Interviewer: The target is the S1 motif domain of polyribonucleotide nucleotidyltransferase from Endomicrobium trichonymphae.

Target sequence: GKIYKSRVTKIMAFGAFAEILPGKEGLIHISQLSNRHTKRVEDVVKEGDEVKVKVIEIDKQGRINLSIK

Starting nanobody, numbered sequentially: QVQLVESGGGLVQAGDSLRLSCAASGRTSRLKAMAWFRQAPGKEREFVAAIELSSRTTYYADSVRGRFTISKDNAKNTVNLRMNSLKSEDTAIYYCAASKYGVWDVEFFEDLVEYWGQGTQVTVSS

Predicted structure:
Amino acid sequence: GKIYKSRVTKIMAFGAFAEILPGKEGLIHISQLSNRHTKRVEDVVKEGDEVKVKVIEIDKQGRINLSIK
Amino acid sequence: QVQLVESGGGLVQAGDSLRLSCAASGRTSRLKAMAWFRQAPGKEREFVAAIELSSRTTYYADSVRGRFTISKDNAKNTVNLRMNSLKSEDTAIYYCAASKYGVWDVEFFEDLVEYWGQGTQVTVSS
Repeated sequence: GKIYKSRVTKIMAFGAFAEILPGKEGLIHISQLSNRHTKRVEDVVKEGDEVKVKVIEIDKQGRINLSIK
Repeated sequence: QVQLVESGGGLVQAGDSLRLSCAASGRTSRLKAMAWFRQAPGKEREFVAAIELSSRTTYYADSVRGRFTISKDNAKNTVNLRMNSLKSEDTAIYYCAASKYGVWDVEFFEDLVEYWGQGTQVTVSS
């Protein structure tokens, strides 16, 4: 549940990658970009944006899942 | 800076096996996934197989599932592709690839690749 100031580093169809610490990236899945259904990732965020995110899960592969919500 | 060096390509007959290796060097500590892509003459480059380096979770294209096995050496960022039951359709230049983002979604993974090797030719004669 930690909150991080992050910077969006890469936009994909399924979400946006954001750097939360130097060398640490997580994914904001498209379903986590707003409280409503998001049609396109680029409608909400773009590369270089600073966004506050919460870590919602680190999965068994060590992948960091993030939420803007 | 990461350098990827492929080895193990060659000319083989249909039904044969072949093993490709890819050694990653340089600043490899941030790499999350390594993979193989291939490109046949006149065709688009296509995904073959990938492995998450930490968990060793593997992913395969449908065309190679059950015939190819991707694996990682324990001691370092070296991955192998064991190719069994080779067919003429497998003829291609095979490229090693690496990403700091991991695989996440095979359909889009090529866009997450940051480093490419020079490629190694695999030719399967009938």

Designer: All structures and binding changes here are computed, not measured.

Interviewer: The first step swaps E52D, S55T, T57P and W104S into the nanobody. Trp104, in CDR3, rests against the target's Phe14, Phe17, Leu27, Arg63 and Asn65, while the CDR2 residues lie near its Gln61 or Arg63. Would you expect a looser hold?

Designer: Yes, it is predicted to loosen, with no reliable pose. Serine probably leaves that largely hydrophobic patch uncovered. The starting design remains our reference.

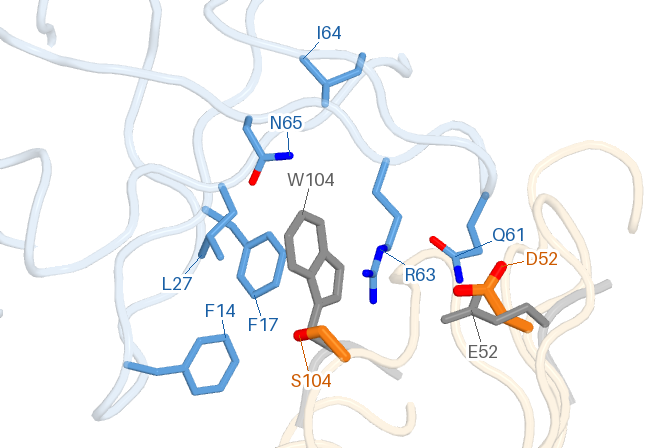
W104S and E52D overlaid on the reference pose near target Phe14, Phe17 and Arg63, with old side chains gray, new ones orange and target residues blue. Each close-up shows one of several predicted models, with close polar atoms joined by dashes; the text counts only contacts that most of the models share.

Interviewer: Next come S54G, Y101F, W104F and D111G. Tyr101 meets target Lys10, Phe17 and Glu25, and Asp111 makes a backbone hydrogen bond to target Lys10. How does affinity compare?

Designer: It falls short in the prediction, and its placement is uncertain. Both rings lose a polar group and two glycines add flexibility, any of which could matter.

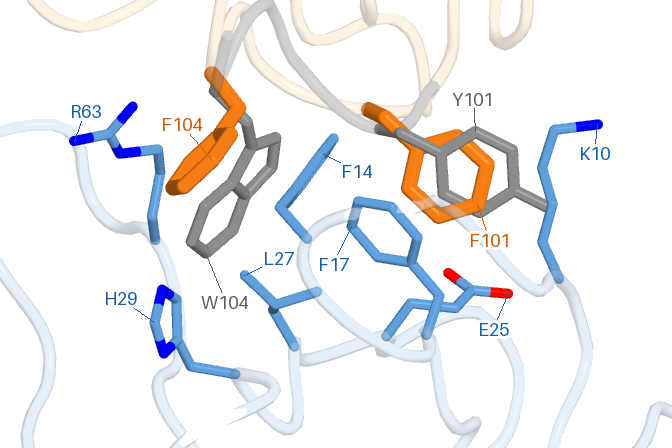
W104F and Y101F overlaid on the reference pose, near target Phe14, Phe17 and Glu25.

Interviewer: Assume Y59L, K100Q, D111W and L112K. Lys100 forms a salt bridge with target Glu25, and Leu112 lies against target Lys10, Met12 and Phe17. Is binding predicted to drop?

Designer: Yes, and no dependable complex emerges. Glutamine cannot keep the salt bridge, and Lys112 may be repelled by the target's Lys10.

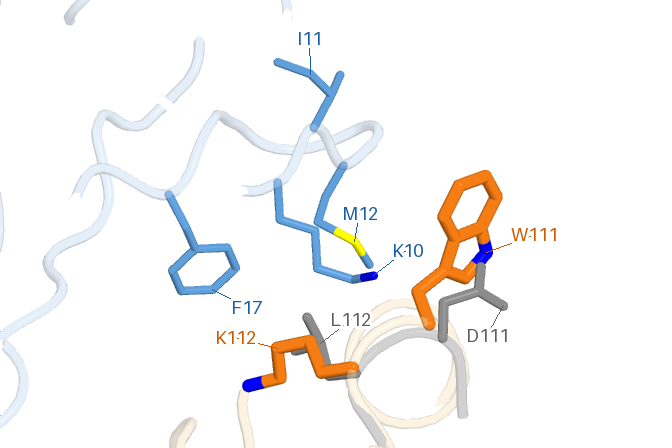
L112K and D111W overlaid on the reference pose, near target Lys10 and Met12.

Interviewer: Take R30S, E52N, W104Y and E107A. Arg30, in CDR1, touches target Gly23, Trp104 covers the hydrophobic patch, and Glu107 has no lasting partner. Is affinity enhanced?

Designer: No, predicted affinity is diminished. Without a trustworthy pose, I cannot single out a swap.

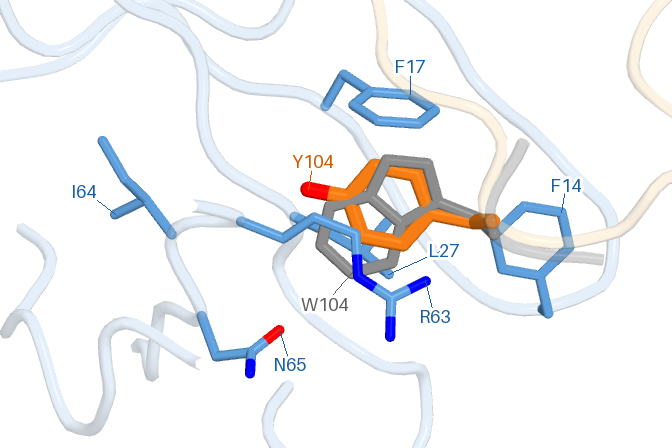
W104Y among target Phe14, Phe17, Leu27 and Arg63.

Interviewer: Consider T57P, F108I and L112I. Phe108 sits against target Ala13 and Phe14, beside Leu112's contact with target Met12. Where does this variant stand?

Designer: Behind the reference in predicted binding, with its position unresolved. The isoleucines stay hydrophobic but change shape, and proline may distort CDR2. The cause is unclear.

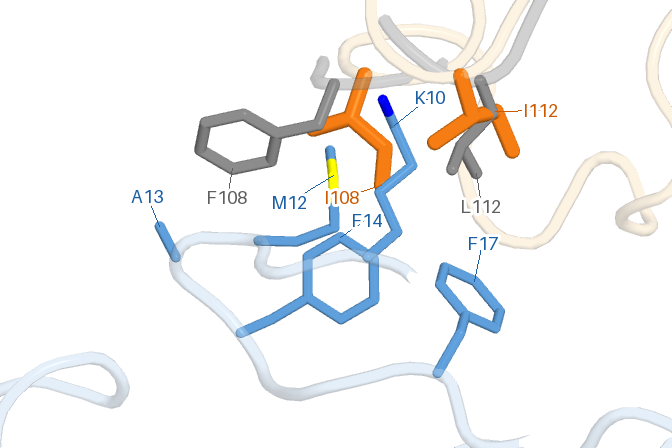
L112I and F108I near target Met12, Ala13 and Phe14.

Interviewer: Now S55R, Y59F, F108M and L112D. Ser55 touches target Gln61, while Phe108 and Leu112 flank target Met12. Does binding get worse or better?

Designer: Worse, most likely, and the model settles on no pose. Aspartate plausibly suits the greasy surface of target Met12 and Phe17 poorly.

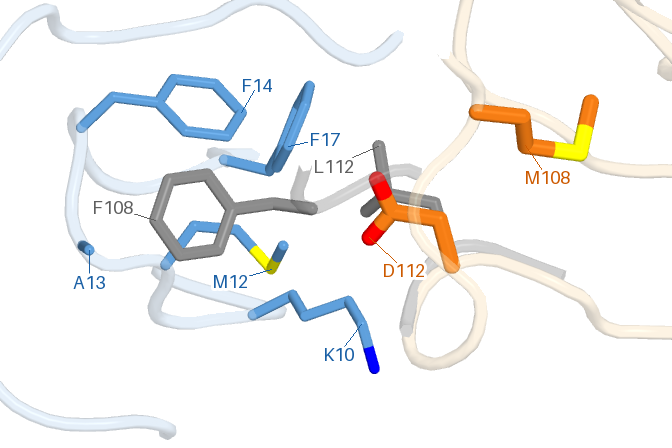
L112D and F108M overlaid on the reference pose, near target Met12, Phe14 and Phe17.

Interviewer: Would you expect D105F, F108V and D111E to loosen the hold? Asp105 grazes target Phe14, Phe108 leans on it, and Asp111 touches target Lys10 and Met12.

Designer: No, the predicted hold is about the same, so the reference stays. Val108 loses target Ala13, but Phe105 now presses on target Phe14, perhaps compensating. Glu111 keeps aspartate's contacts.

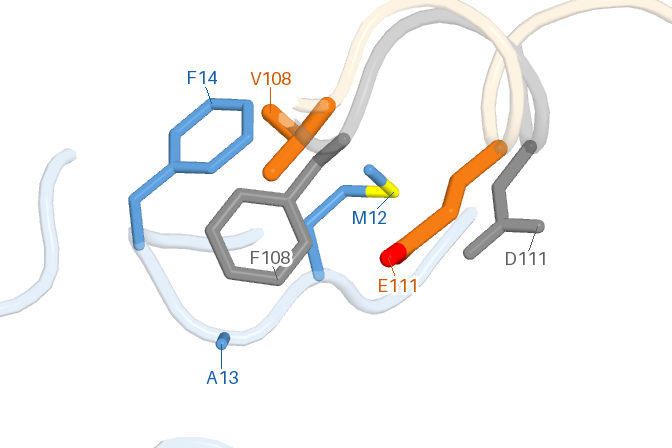
F108V and D111E near target Met12, Ala13 and Phe14.

Interviewer: How does E52Q, Y101R and F108Y compare? Glu52 brushes target Arg63, Tyr101 spans target Lys10, Phe17 and Glu25, and Phe108 covers target Ala13 and Phe14.

Designer: It is predicted to outperform the reference, and all three swaps carry forward. Arg101 keeps tyrosine's partners and adds a salt bridge to target Glu25, which may outweigh its closeness to the positive Lys10. Tyr108 keeps its contacts, and Gln52 remains peripheral. Elsewhere, Val103 gains a backbone hydrogen bond to target Arg63, while Asp111 loses its own to target Lys10.

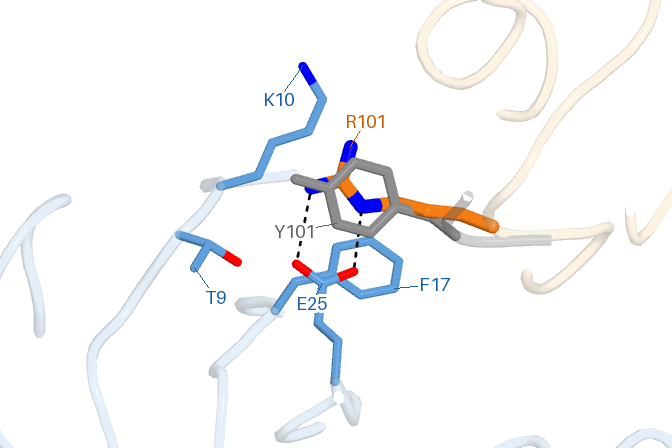
Y101R beside target Lys10, Phe17 and Glu25.

Interviewer: Assume Q52E, W104Y and E110R. Gln52 skims target Gln61 and Arg63, Trp104 occupies the hydrophobic patch, and Glu110 has no steady partner. Is binding predicted to drop?

Designer: No, it should stay about level, and nothing is kept. Tyr104 retains tryptophan's contacts, and Glu52 forms a salt bridge with target Arg63, though Ser55 leaves target Gln61. So tyrosine seems workable at 104, at least in this combination.

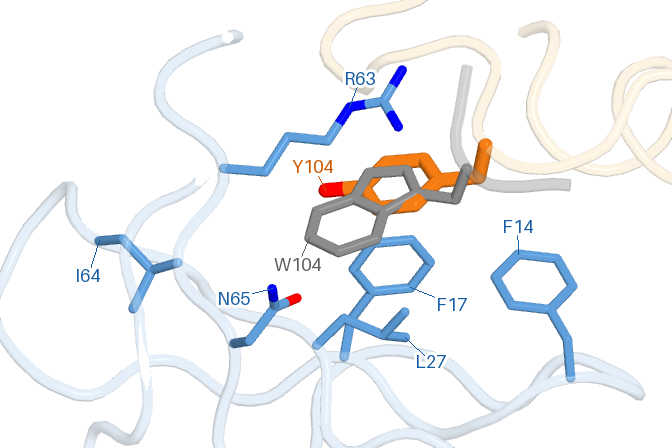
W104Y against target Phe14, Phe17, Leu27 and Arg63.

Interviewer: Do K32Y, S55Q and W104D enhance affinity? Lys32 and Ser55 lie by target Gln61, and Trp104 contacts target Phe14, Phe17, Leu27 and Arg63.

Designer: No, predicted affinity is sharply diminished, with no credible pose. I suspect the small, charged aspartate facing hydrophobic side chains.

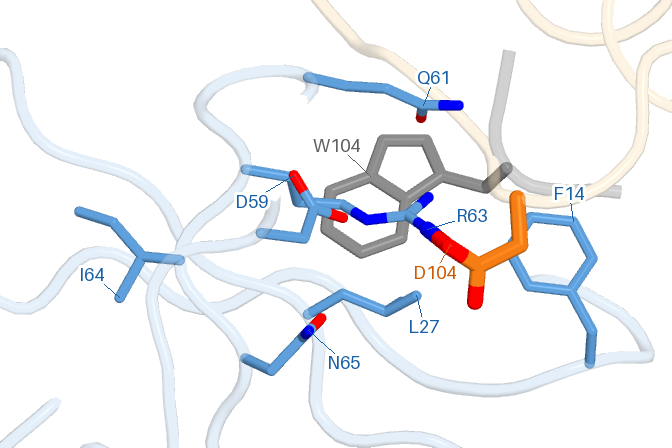
W104D near target Phe14, Leu27 and Arg63.

Interviewer: Where do S54W, S55D and R101G leave us? Both serines sit near target Gln61, and Arg101 pairs with target Glu25.

Designer: Far behind the reference, by prediction, and not reliably docked. Glycine offers neither a charge for target Glu25 nor a side chain to cover Phe17, though the CDR2 swaps may contribute.

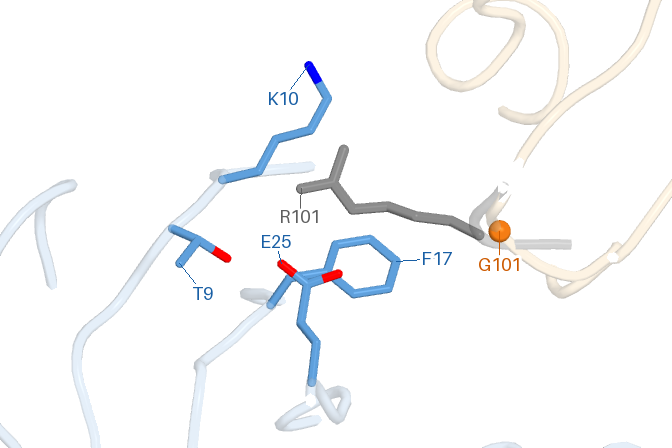
R101G overlaid on the reference pose, near target Lys10, Phe17 and Glu25.

Interviewer: Is binding worse or better with S54A, S55D, W104F and D111E? The serines border target Gln61, Trp104 fills its patch, and Asp111 touches target Met12.

Designer: Worse, most likely, with an uncertain pose. Asp55 and Phe104 have each appeared in another weaker prediction, but never alone, so neither takes the blame.

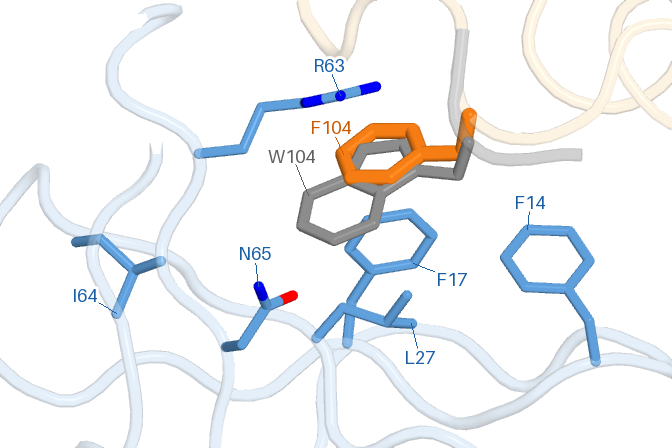
W104F beside target Phe14, Phe17 and Leu27.

Interviewer: Would you expect R56G, G102F and L112I to loosen the hold? Arg56 and Gly102 have no steady partners, while Leu112 meets target Lys10, Met12 and Phe17.

Designer: No, it is predicted to tighten greatly, giving a new reference. Phe102 lies against target Gln61, Gly62 and Arg63, adding contact where glycine had no side chain. That is my likeliest explanation, although it is not isolated. Ile112 keeps target Lys10 and Met12 but loses Phe17, and Gly56 stays out of contact. Arg101's charge also no longer crowds target Lys10.

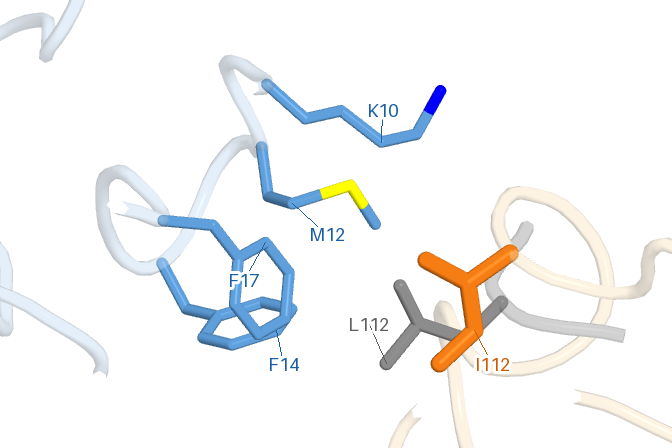
L112I near target Lys10, Met12 and Phe17.

Interviewer: How does S54T, Y59A, R101L and D105E compare? Ser54 and Tyr59 graze target Gln61, Arg101 bridges to target Glu25, and Asp105 touches target Phe14.

Designer: It falls far short in predicted affinity. Leu101 still touches target Phe17 and Glu25 but loses Lys10 and the salt bridge. Phe102 slips off target Gln61, and Ala59 loses contact. Gains elsewhere, including Thr54's hydrogen bond to the target Gln61 backbone, apparently cannot compensate.

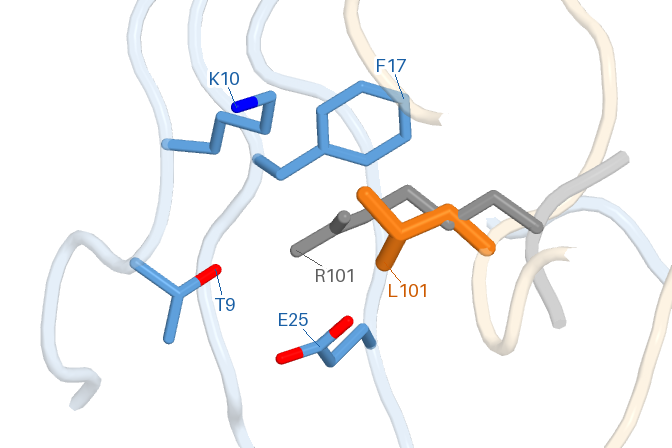
R101L beside target Lys10, Phe17 and Glu25.

Interviewer: Assume S55W, F102Q and D105P. Ser55 touches target Gln61, Phe102 covers target Gln61 through Arg63, and Asp105 meets target Phe14. Is binding predicted to drop?

Designer: Yes, steeply, and no convincing pose remains. Glutamine lacks the ring's flat surface, but proline could also bend CDR3, or tryptophan crowd target Gln61.

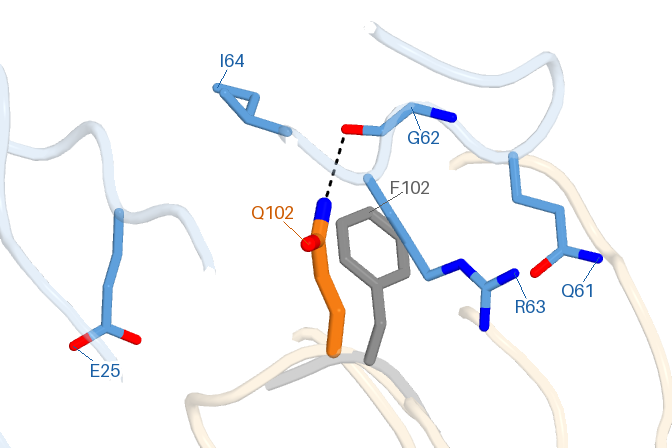
F102Q near target Gln61, Gly62 and Arg63.

Interviewer: Do S55V, T57K, V103I and E114D enhance affinity? Ser55 and, faintly, Thr57 touch target Gln61. Val103 makes a backbone hydrogen bond to target Arg63, and Glu114 has no stable partner.

Designer: Yes, predicted affinity is enhanced, and all four carry forward. The swapped positions keep their partners, while Asp111 regains its backbone hydrogen bond to target Lys10. Valine and isoleucine may fit more snugly, but the contacts explain little.

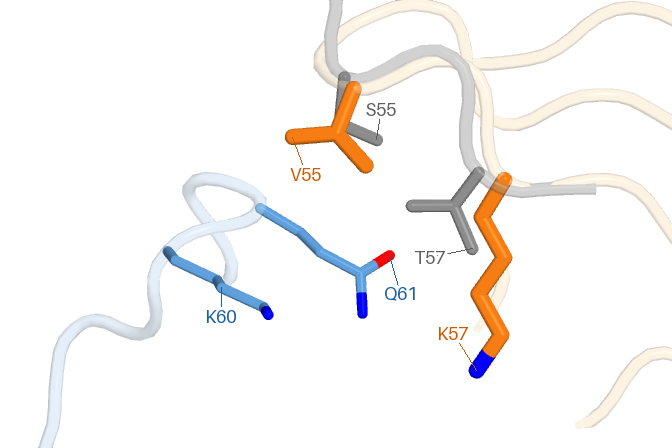
S55V and T57K near target Lys60 and Gln61.

Interviewer: Where does the variant with W104E, Y108L and D111P stand? Trp104 now also reaches target Ile64 and Asn65, Tyr108 covers target Met12 through Phe14, and Asp111 bonds to target Lys10.

Designer: Far behind in predicted binding, with no dependable placement. Glutamate puts charge on the hydrophobic patch, leucine removes a ring, and proline constrains the backbone. All could contribute.

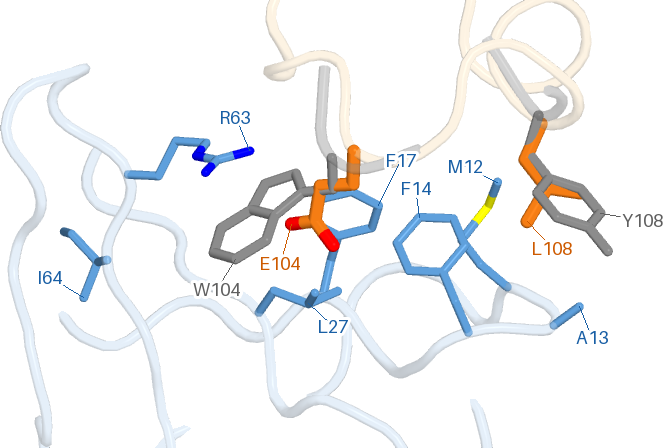
Y108L and W104E overlaid on the reference pose, near target Met12, Phe14 and Phe17.

Interviewer: Which design is best overall?

Designer: The reference carrying E52Q, S55V, R56G, T57K, Y101R, G102F, V103I, F108Y, L112I and E114D. It is predicted to bind far better than the start, with a confidently modelled interface.

Final sequence: QVQLVESGGGLVQAGDSLRLSCAASGRTSRLKAMAWFRQAPGKEREFVAAIQLSVGKTYYADSVRGRFTISKDNAKNTVNLRMNSLKSEDTAIYYCAASKRFIWDVEYFEDIVDYWGQGTQVTVSS

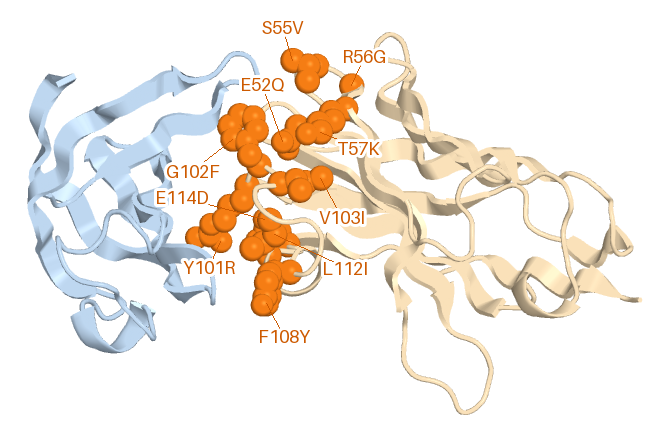
The final complex, with the target pale blue, the binder pale orange and side chains that differ from the start as orange spheres.

Interviewer: What does this target want from a binder?

Designer: The predictions favor an interface carried by CDR3. Position 104 wants a large aromatic over target Phe14, Phe17 and Leu27: tryptophan, or possibly tyrosine. They favor arginine at 101 to pair with target Glu25, and phenylalanine at 102 against target Gln61 through Arg63. Tyr108 and Ile112 cover the area around target Met12, while residues 103 and 111 make backbone hydrogen bonds to target Arg63 and Lys10. In CDR2, Gln52 and Ser54 hydrogen-bond to target Gln61, with compact Val55 alongside.

The predictions argue against small or acidic residues at 104, charges at 112, glycine or leucine at 101, and prolines in these loops. Every swap came with others, so these preferences remain inferences.